# Editing a nanobody against an Ovate family protein from Brassica carinata

Target sequence: MPQGRVVGCSRSKRKRKEVDPFVEVYVARNEILKEKNRLFEKMVQMMERDHTHRVEHVVKVLNELPGVVKWSPFHIAALEHLIADLANRQGFMAFSSVDDKISYLEHRIGIKLSGGLKCS

Starting nanobody, numbered sequentially along its chain: EVQLVESGGGLVQPGGSLRLSCTASGMTGRIIMFGWYRQAPGNQRELAATIDEDDTTYYADSVKGRFTISRDKNTVYLQMNSLKPEDTAVYYCHLLSVSSSGDFKFYWGQGTQVTVSS

Backbone model:
Amino acid sequence: MPQGRVVGCSRSKRKRKEVDPFVEVYVARNEILKEKNRLFEKMVQMMERDHTHRVEHVVKVLNELPGVVKWSPFHIAALEHLIADLANRQGFMAFSSVDDKISYLEHRIGIKLSGGLKCS
Amino acid sequence: EVQLVESGGGLVQPGGSLRLSCTASGMTGRIIMFGWYRQAPGNQRELAATIDEDDTTYYADSVKGRFTISRDKNTVYLQMNSLKPEDTAVYYCHLLSVSSSGDFKFYWGQGTQVTVSS
């Protein structure tokens, strides 16, 4: 009868240490998933900010401001200002109130929105 | 490349009429509005009239009732009647376009001289 010199007794010498390293791989996998989720959330935020400051969207917001007469000198100057630079769109959109948006534009383009603003 | 070609300027007596035209060539996008601006010597450039793709118009108070803006495809016209010496200026064609990719852009013509003098 062939003795236990059969390779079987020596083939598994390191299995137990290989199982221990799998905990290390599992932890690394979880960190990769966290990073992928963080990158996805960042990408979604960037896409939302990109939409918010798109020329078409900002122009729609401008056209909805009360007292802006279509194609008036104020309207055209405001369009030119907002089309010219992303920073201008960001500055305009950073104000949440209608009155602040109008004041921002008046300051930047040098034209008052005459008679259009209500008082008090 | 977009090019604006103006014509119709000239010398006219007070009370006379002129018709300006401006053709936009090389357009690959949609024209949102045309405008006519004017600049007299020593003055800032000022808006005279606009027309948009829905035929909505705007006129400066100084030209209302005397000037009429109109358009046909890529050409804009300014019919100027009852001309006065104060209408003497260089008249500039102006337009706003939007490309299929959503890019908005303003264009200016080179200008055409209108002189109203006896």

Every structure and binding outcome described here is computed rather than measured.

## Y58G + F106W

The binder's Y58, in CDR2, rests against target V69, W71, S72 and P73, while its F106, in CDR3, meets target I76, L79, E80 and I83. The mutant ranks worse, so the starting nanobody remains the working design. G58 makes no lasting contact, and W106 loses I76 despite its larger ring. Either loss could be responsible.

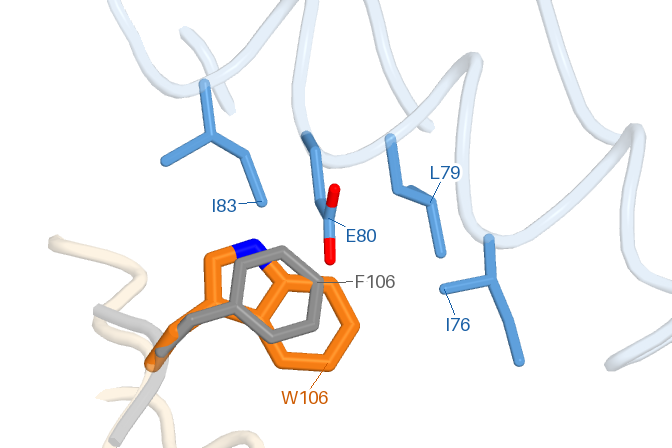
F106W beside target I76, L79, E80 and I83, with the old side chain gray, the new one orange and target residues blue. The close-ups each come from a single predicted structure, whose polar contacts are dashed; some don't hold up in repeat predictions, and the text doesn't count them.

## L96T + F106L

Both edits shrink CDR3 side chains: L96, which touches target W71, and F106, on the target helix spanning I76 to I83. The pair is expected to hurt and is dropped. T96 only grazes I76, and L106 keeps just E80. Binder Y37 and Y58 gain contacts while L47 and T50 lose theirs, suggesting that the interface shifts without recovering its fit.

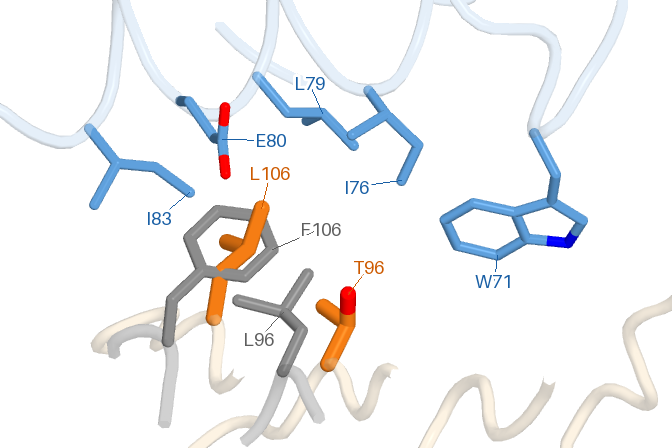
F106L and L96T near target W71, I76, L79, E80 and I83.

## Y58F + F106K

Binder Y58 loses its hydroxyl beside the target's W71 loop, and F106, against the helix, becomes lysine. This mutant scores far below the working design and is set aside, with no reliable placement on the target. A charge among the helix's nonpolar side chains is a plausible cause, although this pairing cannot separate the edits.

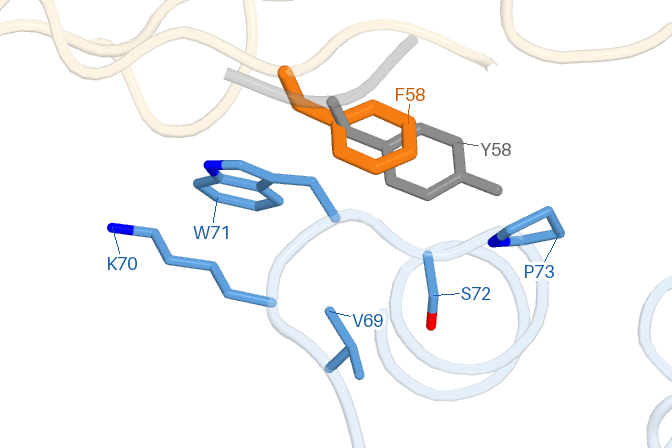
Y58F at the target loop from V69 to P73.

## S100R + G102D

In CDR3, S100 has no lasting target contact and G102 only brushes target E56. The mutant ranks better and becomes the working design. R100 still finds no steady partner, but D102 hydrogen-bonds to the backbone of target V55. That bond may outweigh repulsion from the similarly charged E56 nearby.

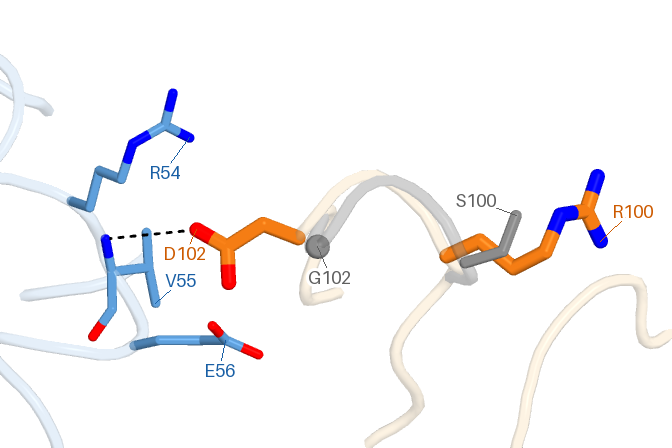
G102D and S100R with target R54, V55 and E56.

## L96N + F106L

A polar amide replaces binder L96 next to target W71, and leucine replaces the F106 ring on the helix. The result is a far poorer predicted binder and is discarded. Its position on the target is uncertain, so loss of nonpolar surface at both sites is only a likely explanation.

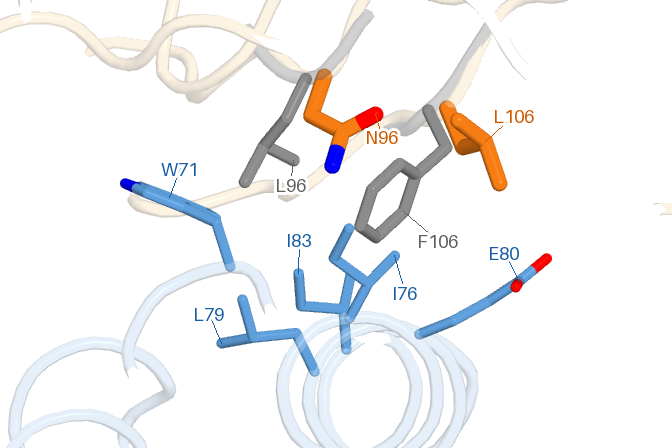
F106L and L96N overlaid on the earlier design's pose, near target W71, I76, L79 and I83.

## T50E + D102E + F104R

Binder T50 lies against target W71, D102 bonds to the V55 backbone, and F104 contacts target V55, E56 and I83. Together the edits rank far worse, and none is kept. No dependable complex emerges. Burying new charges at 50 and 104 could be costly, and the longer E102 might misplace the hydrogen bond.

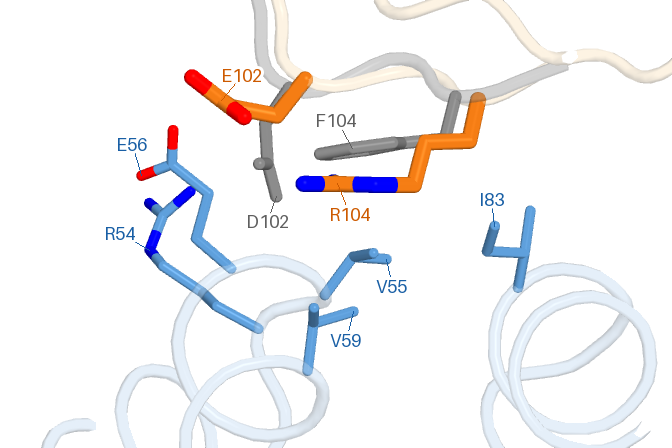
F104R and D102E overlaid on the earlier design's pose, near target R54, V55, E56 and I83.

## M33F + Y58W

These edits enlarge M33, a CDR1 residue touching target W71 and I76, and Y58, on the target loop. The mutant scores below the working design, which stands. F33 keeps the same partners, but W58 loses target V69. Binder L96 also parts from W71, and F106 from I76, as though added bulk holds the surfaces apart.

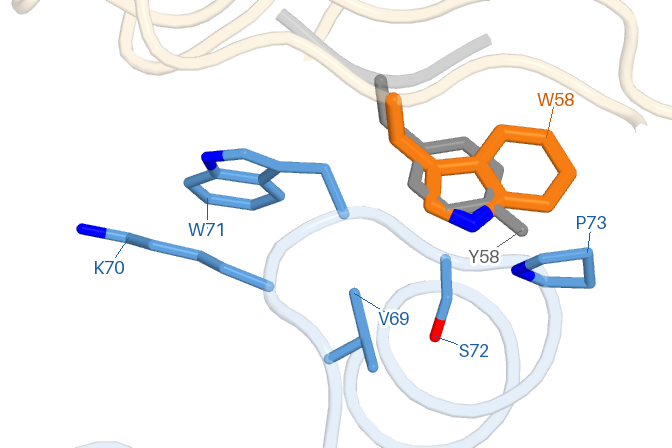
Y58W alongside target V69, W71, S72 and P73.

## G29S + D102G + K105R

Binder G29 and K105 have no steady target partners, whereas D102 bonds to the backbone of target V55. The combination ranks worse and is dropped. S29 and R105 remain unengaged, and G102 merely skims target E56. The missing hydrogen bond is the simplest explanation, and it suggests that D102 mattered in the earlier gain.

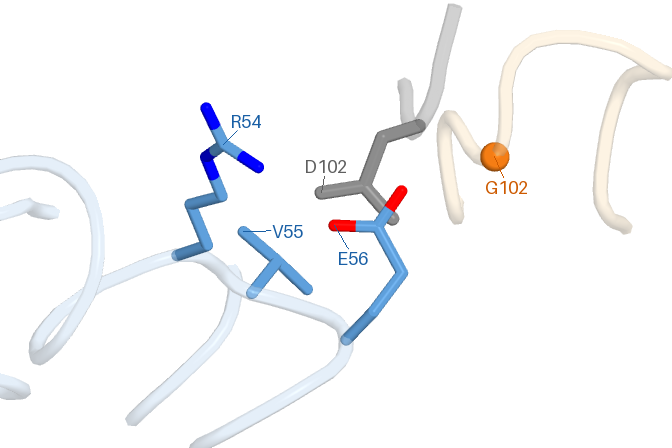
D102G beside target R54, V55 and E56.

## L96F

Binder L96, in contact with target W71, becomes an aromatic residue. This edit is expected to hurt, so leucine stays. F96 retains W71 and also reaches target L79 and I83, so the contacts alone do not explain the result. The rigid ring may crowd a space that leucine fits comfortably.

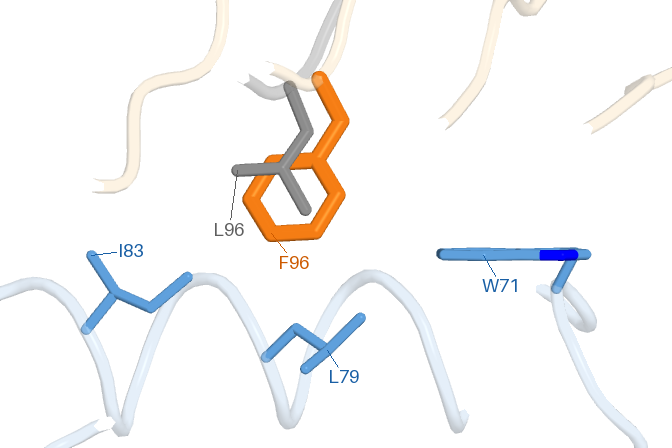
L96F among target W71, L79 and I83.

## Y58F

The only change is removal of the hydroxyl from binder Y58, which lies on target V69, W71, S72 and P73. The mutant is a better predicted binder and becomes the working design. F58 keeps all those partners, perhaps with less cost for shedding water. The earlier setback with Y58F + F106K now points toward the lysine.

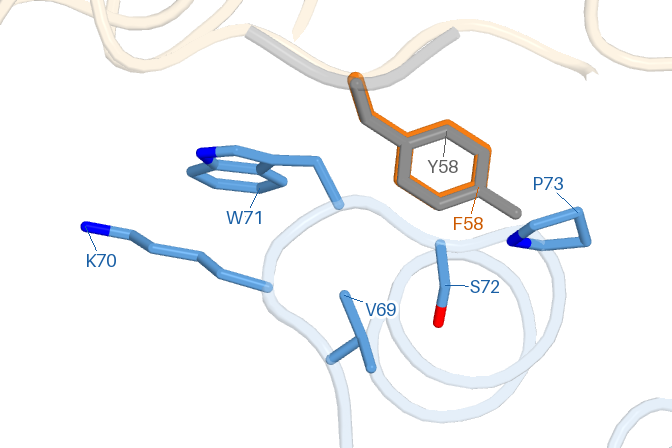
Y58F against target V69, W71, S72 and P73.

## M33F + F58Y + D102P

Binder M33 touches target W71 and I76, and F58 covers the loop. In the working design, D102 now forms a salt bridge with target R54 and hydrogen bonds to the backbone of V55 and E56. The mutant ranks far worse and is discarded. F33 and Y58 preserve their sites' contacts, but P102 only rests on E56, and binder L96 loses W71. Losing the aspartate's polar bonds probably adds to the cost of the restored hydroxyl and possible crowding at 33.

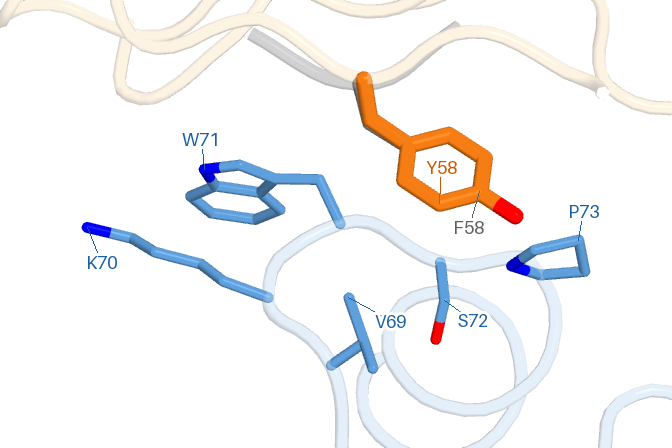
F58Y at the target loop from V69 to P73.

## I32T + T56Y + F106L

Binder I32 sits against target W71, T56 lightly touches target K70 and W71, and F106 lies along the helix. These edits score far below the working design and are left behind. The mutant cannot be placed with confidence. Every mutant containing F106L has fallen short, which casts suspicion on losing the ring, though other edits always accompany it.

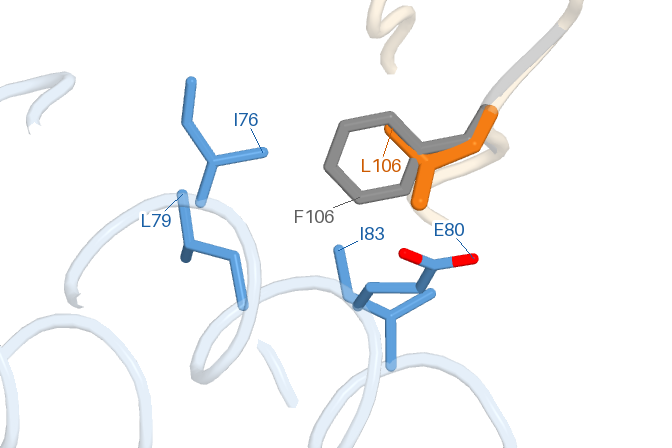
F106L overlaid on the earlier design's pose, near target I76, L79, E80 and I83.

## F104V

Binder F104 spans target V55 and I83, and valine offers a smaller, still nonpolar replacement. The edit is expected to hurt greatly and is not adopted. No convincing bound arrangement remains. Hydrophobic character alone appears insufficient here, since valine probably lacks the reach to bridge these separate parts of the target.

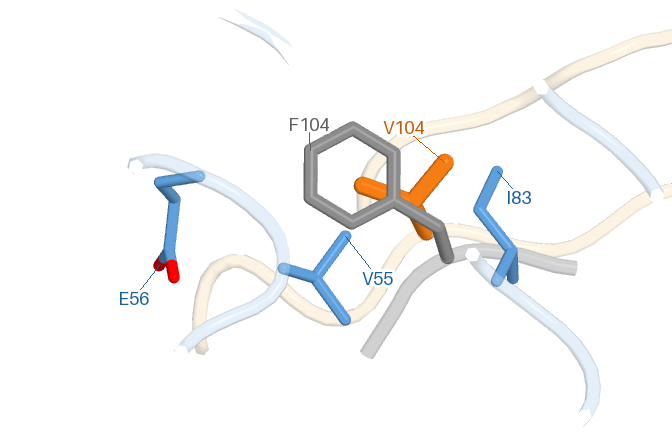
F104V with target V55, E56 and I83.

## D102N + F104M + F106E

This mutant neutralizes binder D102, the partner of target R54, and removes the rings of F104 and F106, which both touch target I83. It ranks far worse, leaving the working design unchanged. With no trustworthy complex, the cause is uncertain. Asparagine cannot form the salt bridge, methionine lacks a broad face, and E106 could repel target E80.

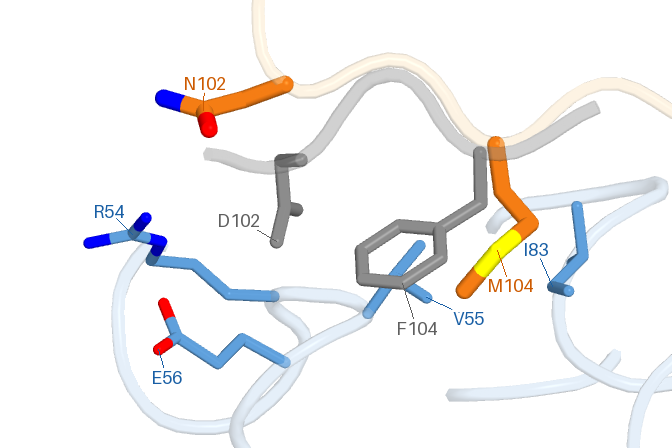
D102N and F104M overlaid on the earlier design's pose, near target R54, V55, E56 and I83.

## D52L + F58H

In CDR2, D52 forms a salt bridge with target K70 and a hydrogen bond to W71, while F58 lies on the same loop. The pair gives a far poorer predicted binder and is rejected. Its placement is unresolved. Leucine can make neither polar bond, and histidine offers a smaller, more polar ring, so both edits may contribute.

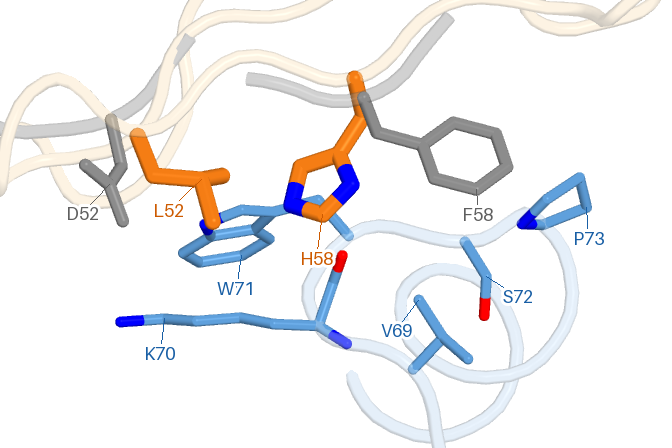
F58H and D52L overlaid on the earlier design's pose, at the target loop from V69 to P73.

## F34M + H94L + F104W

Binder F34 has no steady target contact, H94 grazes target I76, and F104 bridges target V55 and I83. The mutant scores above the working design, and all three edits are kept. M34 and L94 gain no contacts, while W104 holds V55 and I83 and adds target E56 and V59. The broader ring is a plausible source of the gain, but the other edits could help by adjusting the nanobody's own structure.

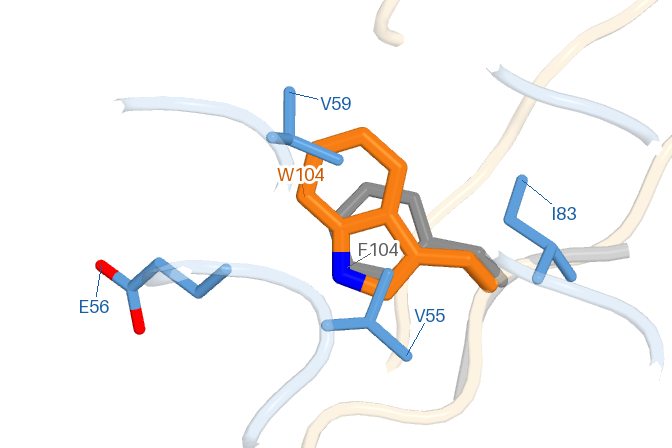
F104W among target V55, E56, V59 and I83.

## F34M + Y58F + H94L + S100R + G102D + F104W

The best design carries these six edits, ranks far better than the start and has a confidently predicted interface.

Its sequence: EVQLVESGGGLVQPGGSLRLSCTASGMTGRIIMMGWYRQAPGNQRELAATIDEDDTTFYADSVKGRFTISRDKNTVYLQMNSLKPEDTAVYYCLLLSVSRSDDWKFYWGQGTQVTVSS

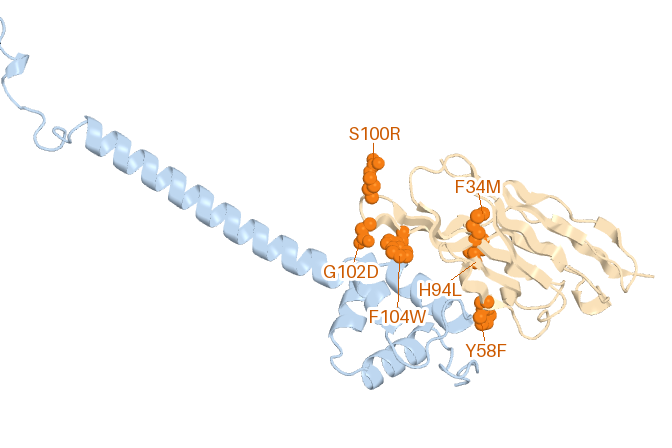
The whole final complex, with the target pale blue, the binder pale orange and side chains that differ from the start as orange spheres.

## What this target wants from a binder

The predictions favor a close fit around target W71, supplied by binder I32, M33, T50, F58 and L96. Binder D52 adds polar bonds to K70 and W71, while framework L47 covers target P73 and I76. Phenylalanine fares best of the residues tried at 58, and leucine at 96, where a larger ring adds contacts yet ranks worse.

Along the target helices, the favored CDR3 presents a large aromatic side chain at 104, bridging V55 and I83, and phenylalanine at 106, against I76, L79, E80 and I83. Aspartate at 102 suits target R54 and the adjoining backbone despite the nearby E56.

The predictions argue most directly against shrinking 104 or enlarging 96. Combined edits also caution against charges at 50, 104 or 106, extra bulk at 33 and 58, and losing the aspartate at 52 or 102.